We start with a nanobody that lies across a mostly helical surface of its target, an ATP-binding protein from Chloroflexota, using all three CDR loops and part of its framework.

Here is the target: MEQFEICVTSELTNLASIAEFVTQRALVAGMNEDQAFEVQMAVDEACTNAIEHAYQGRSDGNVWICCYIEGDDFVVRVTDEGQPFDPSIISSPDTKAPLEEREIGGLGLFFMQKLMDSVVFLPGRNRGNQVIMRKSRRTAV

And here is the starting binder: QVQLQESGGGLVQAGGSLRLSCAVSGIAVSSAYMYWYRQAPGKQRELVAIIRNSGRTNYADSAKGRFTISRDNTKNTVYLQMDNLKPEDTAVYYCNALSDDGDYWGQGTQVTVSS

Predicted structure:
Amino acid sequence: MEQFEICVTSELTNLASIAEFVTQRALVAGMNEDQAFEVQMAVDEACTNAIEHAYQGRSDGNVWICCYIEGDDFVVRVTDEGQPFDPSIISSPDTKAPLEEREIGGLGLFFMQKLMDSVVFLPGRNRGNQVIMRKSRRTAV
Amino acid sequence: QVQLQESGGGLVQAGGSLRLSCAVSGIAVSSAYMYWYRQAPGKQRELVAIIRNSGRTNYADSAKGRFTISRDNTKNTVYLQMDNLKPEDTAVYYCNALSDDGDYWGQGTQVTVSS
């Protein structure tokens, strides 16, 4: 199983490099440009969540972006070593918390779920978070 | 109830400009992720631009450098400024809002770019 991975610091300026990496991997995996753009946007959101929630804006943390193929799926895993957080509080349709208490990135999980076939968020017990996103490589016609 | 109403579409010559508007009621545009999608005849709907509740924006490659998404929180309206239009931009353009209580769509506005 071939996996392709990059590691960047938790700086928003690195989102362009991440977008380029993920888009290239998606196109090589046989996705069309619209599919690759949706993957790129979902990964952008996941990385922004890591920077803003896990690292709380600090620019000295690490973010790993790993891409691989599993069956019919293109898979992207975003990993950080920041503070664990629970996006379900922010993404739950039943939550009544004000947006400022849920932080600005609260709608991000809904956005990722809108673009990807599957989004699984795995907060670490004491440190770090993973989000695993899957999108079918079949032509969306 | 949430309602999105697009306007500003029409016929324009290649190289021209249009400004689309999406008037929103029932939710604040400042509290939602706001999008423009488009659908050309015979094609699947594609994402063109997003403005997040934070104000941060992203664009599809086909729109970068030519299109600008923006919003006016006092008018509760989202805009898509489209410059240097090409015949390939011909499509129905849809406004879309994602909030914590739903995913809402407008009815669309036709943009036709003649060569």

Numbering runs sequentially along each chain, with no antibody scheme. Every structure and binding effect here is computed rather than measured.

The binder's Tyr33, Tyr35, Ile50 and Leu98 gather around the target's Phe111, while its Leu47 and Ala60 rest on the target's Phe37. The binder's Arg52 and Arg56 face an acidic patch, target Asp44 and Glu45, and its CDR3 reaches the target's Arg102 and Lys114. Each variant is built on the best design so far, which we call the parent sequence.

We begin with R56K, in CDR2, where the arginine forms a salt bridge with the target's Asp44 and a hydrogen bond to its Thr48. Introduced into this binder, R56K is a predicted setback for binding. The variant cannot be placed reliably on the target, so we have no contacts to read. Lysine keeps the charge, which suggests that arginine's reach or its forked hydrogen-bonding tip matters.

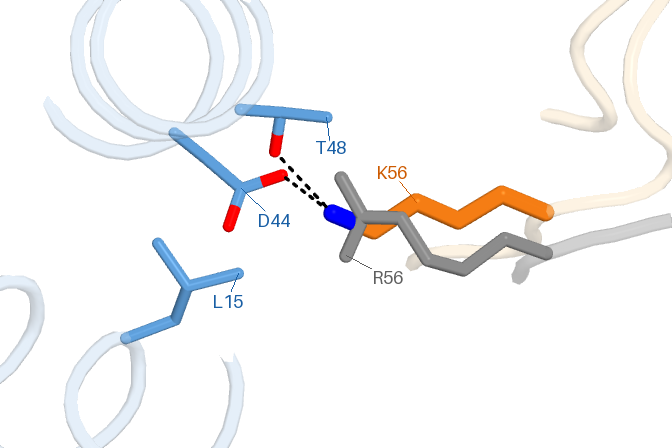
R56K beside target Asp44 and Thr48, with the old side chain gray, the new one orange and target residues blue. Throughout, dashed lines are the polar contacts of just the one model drawn; only those that persist from model to model count as bonds in the text.

Next comes R52K/D100L/D101L. Arg52 pairs with the target's Asp44 and Glu45. In CDR3, Asp100 pairs with the target's Arg102, and Asp101 has no lasting contact. In the prediction, the change seems to help, and this becomes the parent sequence. Lys52 keeps both salt bridges and meets target Phe111. Leu100 lies against target Glu103, Gly106, Leu107 and Phe110, while Leu101 stays free. Covering that largely nonpolar patch may be worth more than the lost salt bridge, though we cannot credit any one change.

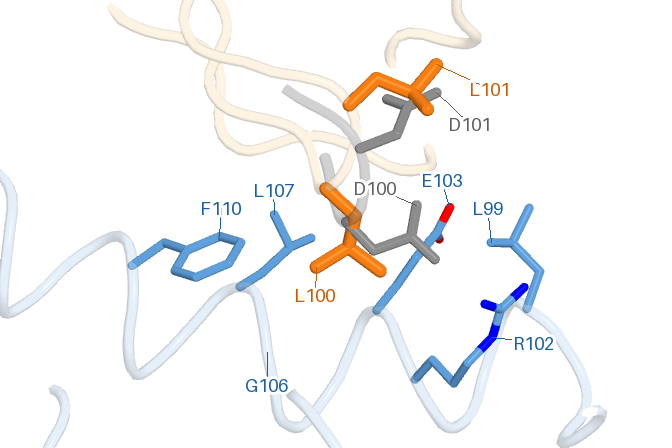
D100L and D101L, with target Arg102, Glu103, Gly106, Leu107 and Phe110.

Now take Y35I, in CDR1, where the tyrosine leans on the target's Phe111 and Lys114. Put simply, Y35I is predicted to make this binder stick to the target much more tightly, and we carry it forward. Ile35 touches only Phe111, but the binder's Leu47 now reaches target Met41 and Phe111, and its Tyr33 reaches target Gly108. Although binder Ile50 and Lys52 give up some packing, the smaller side chain probably lets the nonpolar surfaces settle together better.

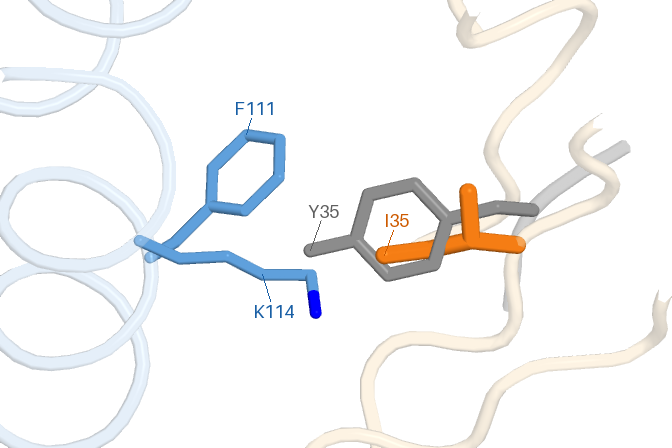
Y35I, with target Phe111 and Lys114.

S31T/I50S/N53I spans CDR1 and CDR2. Ser31 grazes the target's Leu107, Ile50 sits on its Phe111, and Asn53 on its Ile104. Introduced together, these are a large computed setback for binding. Thr31 stays peripheral, Ile53 moves to target Leu107, and Ser50 only brushes target Met41 and Phe111. The binder's Leu47 also leaves Phe111, so poorer cover of that ring is a plausible cause.

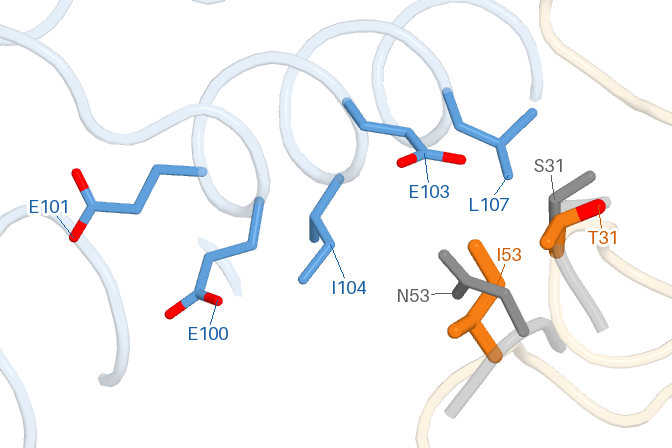
N53I and S31T, with target Glu103, Ile104 and Leu107.

What about Y33L? This CDR1 tyrosine hydrogen-bonds to the target's Glu45 and also lies against its Leu107, Gly108 and Phe111. The Y33L change seems to hurt predicted binding. Leucine retains only Phe111, and the binder's Leu47 and Asn58 lose some packing too. The site apparently suits a broad ring with a polar tip, able to span nonpolar and acidic neighbours.

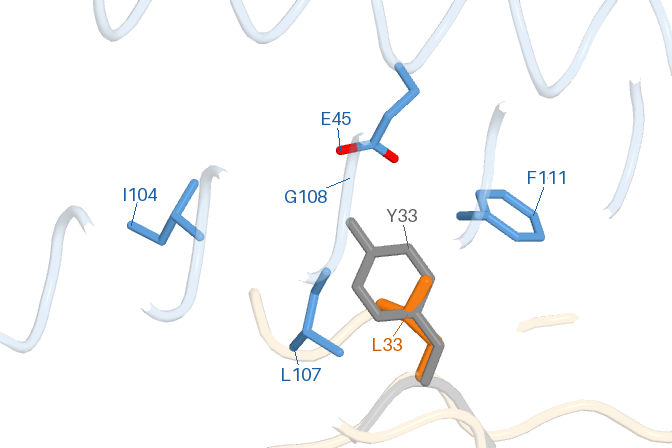
Y33L, with target Glu45, Leu107, Gly108 and Phe111.

In S54L/N96E/S99W, Ser54 starts without a steady partner, Asn96 hydrogen-bonds to the target's Lys114, and Ser99 skims its Leu107 and Phe110. Put simply, the variant is expected to stick much less tightly. Yet Leu54 reaches target Ile104 and Glu96 forms a salt bridge with Lys114, while Trp99 hardly engages. The new contacts don't explain the result, though lost packing at binder Tyr33, Tyr37 and Leu47 may contribute.

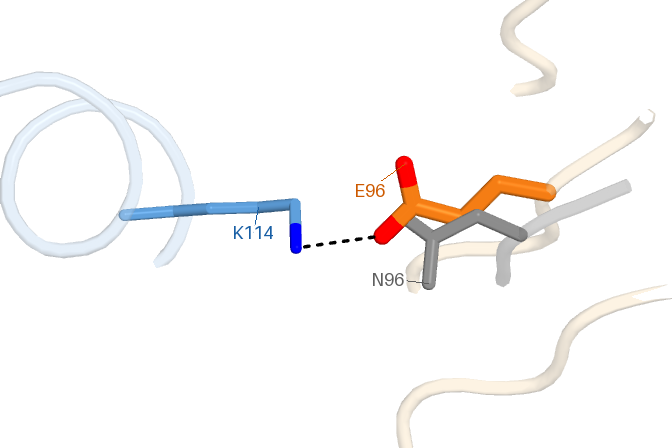
N96E, with target Lys114.

N53H/S54Q/N96K changes Asn53, which rests on the target's Ile104, the unengaged Ser54, and Asn96, the partner of target Lys114. Introduced into this binder, the set is a major predicted setback. His53 and Gln54 both hydrogen-bond to target Glu45, but the binder shifts, its Ile35 leaves target Phe111, and Lys96 finds no partner. Repulsion between the new lysine and Lys114 could be part of the reason.

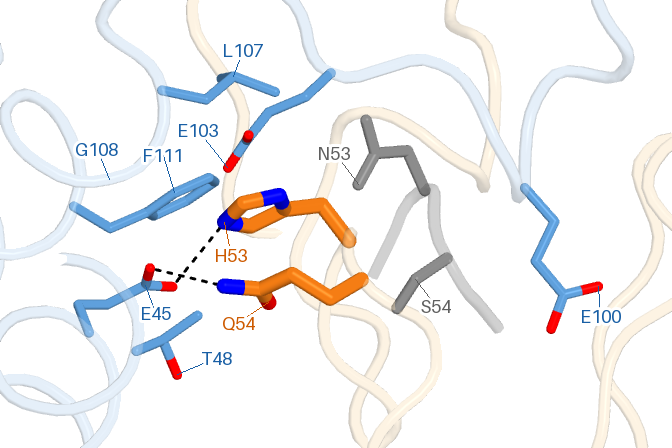
N53H and S54Q, with target Glu45, Leu107 and Phe111.

Consider S30R/K52R/S99T. Ser30 has no regular contact, Lys52 in this parent sequence pairs with the target's Glu45, and Ser99 brushes its Leu107 and Phe110. The change seems to do nothing to modelled binding, so we leave it behind. Arg30 just reaches target Glu100, and Arg52 and Thr99 repeat their predecessors' contacts. Either positive residue appears to serve at position 52.

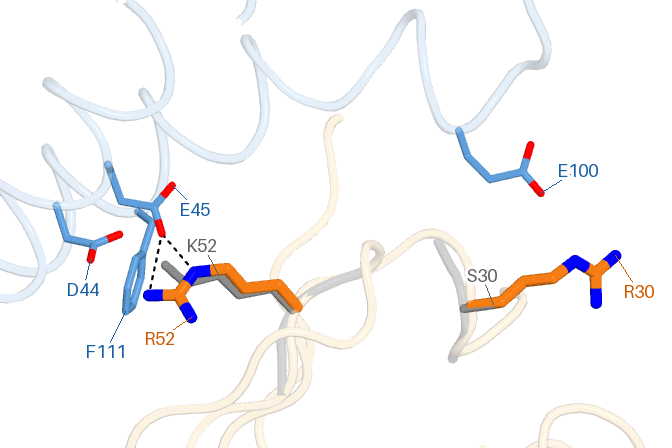
K52R and S30R, with target Asp44, Glu45, Glu100 and Phe111.

Then we have I35R/S99R/D103N. Ile35 touches the target's Phe111, Ser99 lies at the rim, and the binder's Asp103 forms a salt bridge with target Lys114. Put simply, we expect this variant to stick far less tightly. No dependable bound arrangement emerges. Putting a charge against a phenyl ring while removing Lys114's acidic partner is plausibly costly, but we have no contacts to confirm it.

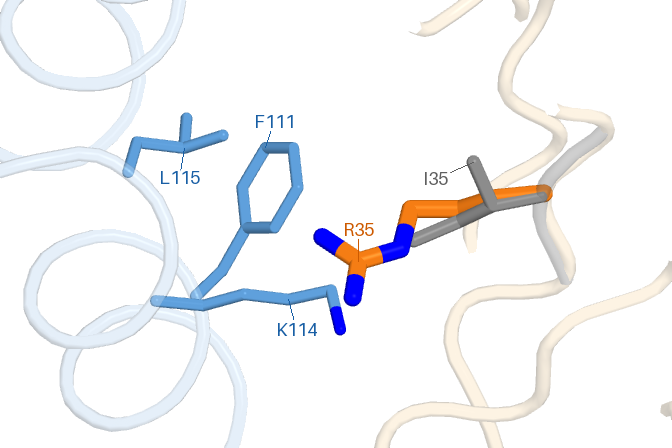
I35R, laid onto the parent's pose, with target Phe111, Lys114 and Leu115.

N96M/L98M/L100I stays within CDR3. Asn96 bonds to the target's Lys114, Leu98 covers its Phe110 and Phe111, and Leu100 lies along its helix from Glu103 to Phe110. Introduced together, these are a large setback for computed binding. Met98 spreads to target Leu107 and Lys114, but Met96 offers packing in place of the hydrogen bond, and Ile100 keeps only Phe110. Isoleucine branches nearer the backbone than leucine and may fit this patch poorly, though the changes aren't separated.

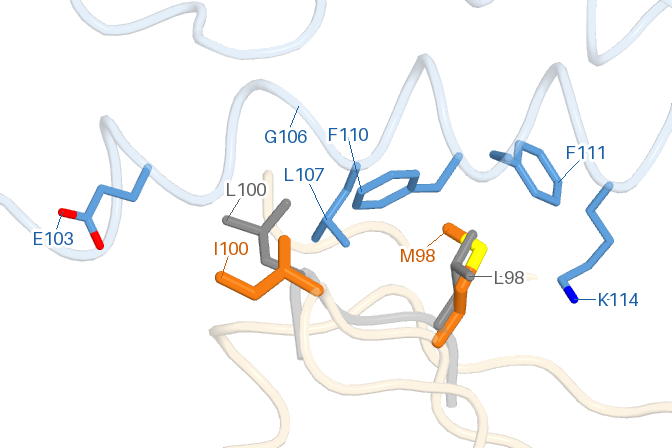
L100I and L98M, with target Glu103, Leu107, Phe110, Phe111 and Lys114.

I35Y/N53D/R56H alters the binder's contacts with target Phe111, Ile104 and Asp44, respectively. The change seems to hurt badly in the prediction. Tyr35 regains target Lys114, while the binder's Leu47 comes off target Met41 and Phe111. Asp53 only grazes target Leu107, and His56 loses the salt bridge. The earlier single changes at 35 and 56 make both likely contributors.

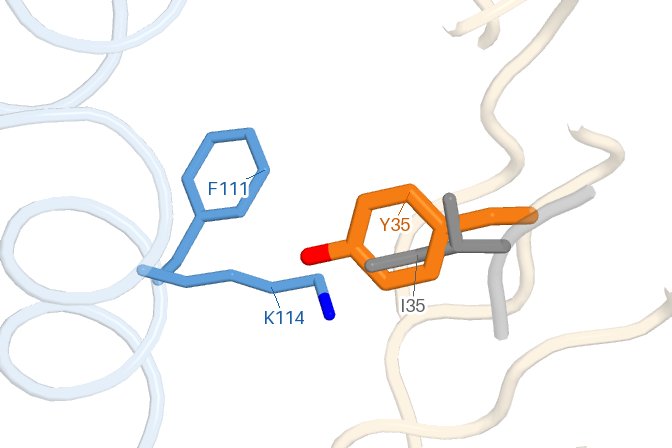
I35Y, with target Phe111 and Lys114.

In I50F/R56T/L98F, Ile50 and Leu98 both start on the target's Phe111, with Leu98 also on its Phe110, and Arg56 pairs with its Asp44. Put simply, the modelled binder sticks much less tightly. Both new rings touch more of the target, Phe50 adding its Met41 and Phe98 its Leu107 and Lys114, but Thr56 holds nothing. The missing salt bridge may be responsible, or the rings may crowd binder Tyr33, Tyr37 and Leu47, which all lose contacts.

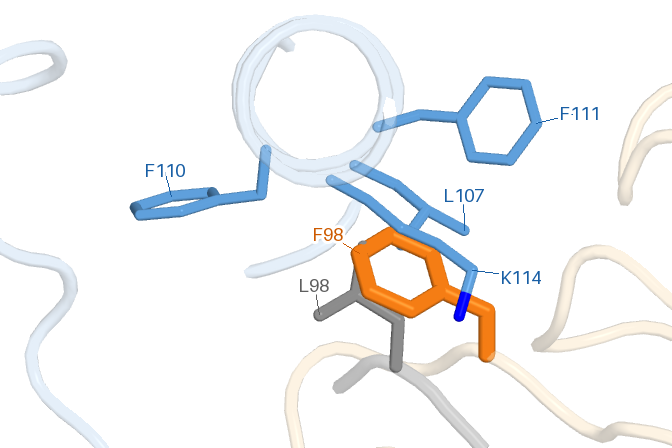
L98F, with target Leu107, Phe110, Phe111 and Lys114.

Now A28T, at a CDR1 alanine with no lasting target contact. Introduced into this binder, A28T is a neutral change for predicted binding, and we keep the parent sequence. Threonine also stays clear of the target, presumably too far away to matter.

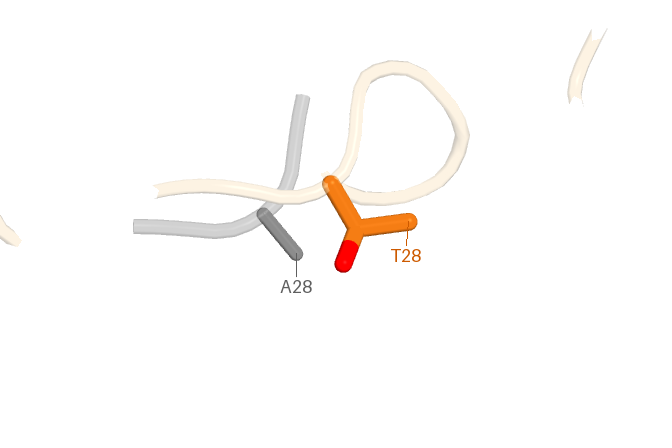
A28T, with no target residue near enough to draw.

Y33F/L98Y/L100F changes Tyr33, which bonds to the target's Glu45, and the CDR3 leucines that share its Phe110. The change seems to hurt computed binding greatly. Phe33 keeps the packing without the hydrogen bond. Tyr98 bonds to the backbone of Phe110, and Phe100 extends to target Leu99 and Arg102, but the binder's Asn96 loses its bond to target Lys114. The lost hydrogen bonds, the added bulk, or both could outweigh the gains.

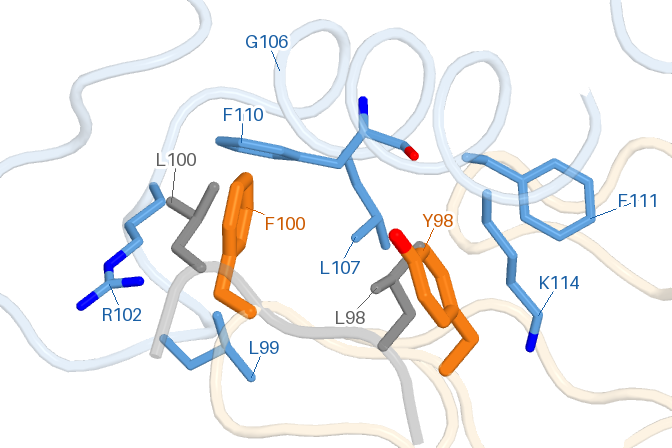
L100F and L98Y, with target Leu99, Arg102, Leu107, Phe110 and Lys114.

Here is N53D alone, at the CDR2 asparagine that rests on the target's Ile104. Put simply, the binder is predicted to stick about as before, and the parent sequence stays. Asp53 settles against target Leu107 instead. This suggests that the trouble with I35Y/N53D/R56H came mainly from the other changes.

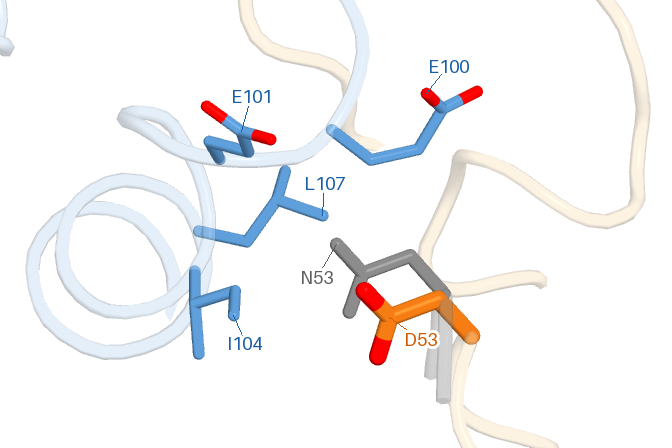
N53D, with target Glu100, Glu101, Ile104 and Leu107.

Next door, S54T adds a methyl group to a serine that has no steady partner. Introduced here, S54T is neutral for modelled binding and is not kept. Threonine finds no partner either, so the methyl probably has little to act on.

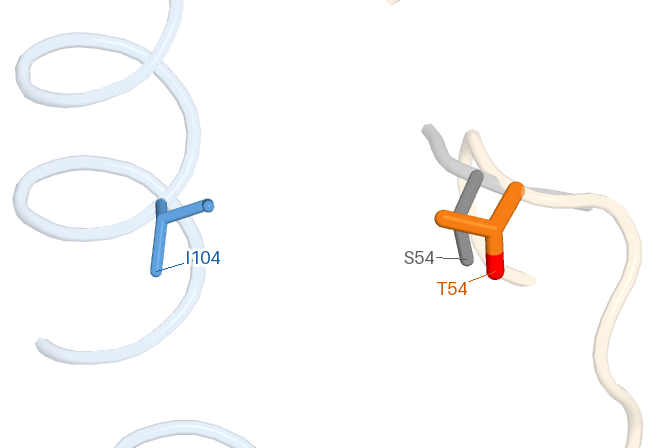
S54T, with target Ile104.

S30G removes a CDR1 side chain that makes no consistent target contact. The S30G change seems to do nothing in the prediction, and the parent sequence stands. Glycine remains unengaged. Binder Tyr33 and Leu47 lose their contacts with target Gly108 and Phe111, respectively, which warns us against explaining other outcomes by those losses alone.

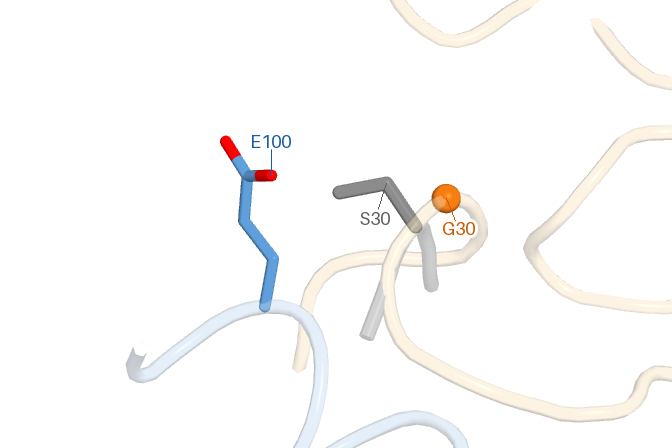
S30G, with target Glu100.

S31G trims the neighbouring serine, which lightly touches the target's Leu107. Put simply, S31G is expected to leave this binder sticking just as before, and it is not adopted. Glycine makes the same glancing contact, so the serine side chain likely adds little.

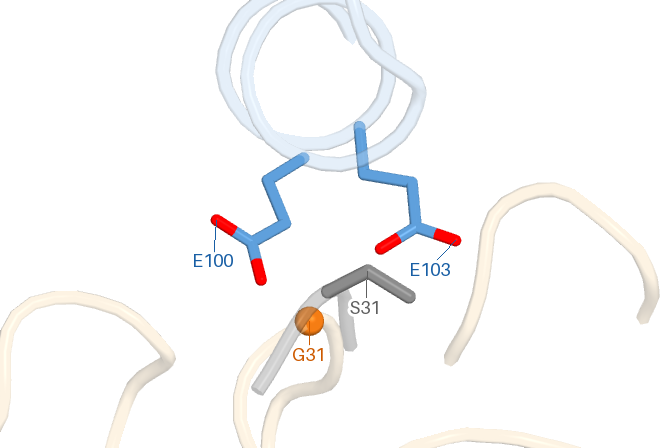
S31G, with target Glu100 and Glu103.

The best design overall therefore carries Y35I/R52K/D100L/D101L. It is predicted to bind far better than the start, with a confidently modelled interface.

Here is its sequence: QVQLQESGGGLVQAGGSLRLSCAVSGIAVSSAYMIWYRQAPGKQRELVAIIKNSGRTNYADSAKGRFTISRDNTKNTVYLQMDNLKPEDTAVYYCNALSLLGDYWGQGTQVTVSS

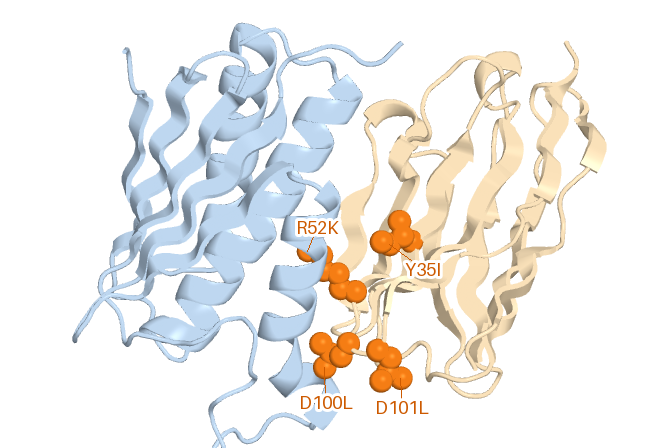
The whole final complex, with the target pale blue, the binder pale orange and the side chains that differ from the start as orange spheres.

So what does this target want? The predictions favor a snug nonpolar cover for its Leu107, Phe110 and Phe111, supplied by the binder's Tyr33, Ile35, Ile50, Leu98 and Leu100, with Leu47 extending it to target Phe37 and Met41. The clearest evidence is for isoleucine over tyrosine at 35 and tyrosine over leucine at 33. The preferences at 50, 98 and 100 rest on combined changes.

Around that core, they favor matched polar partners: arginine at binder position 56 for target Asp44, lysine or arginine at 52 for target Glu45, and probably binder Asn96 and Asp103 for target Lys114. Modest changes at binder positions 28, 30, 31, 53 and 54 make little difference. The predictions argue against replacing Arg56 and, less directly, against putting charged or small polar side chains into the core or filling it with larger rings. Here a side chain that touches more of the target often comes with weaker predicted binding, so the fit of the whole surface seems to count most.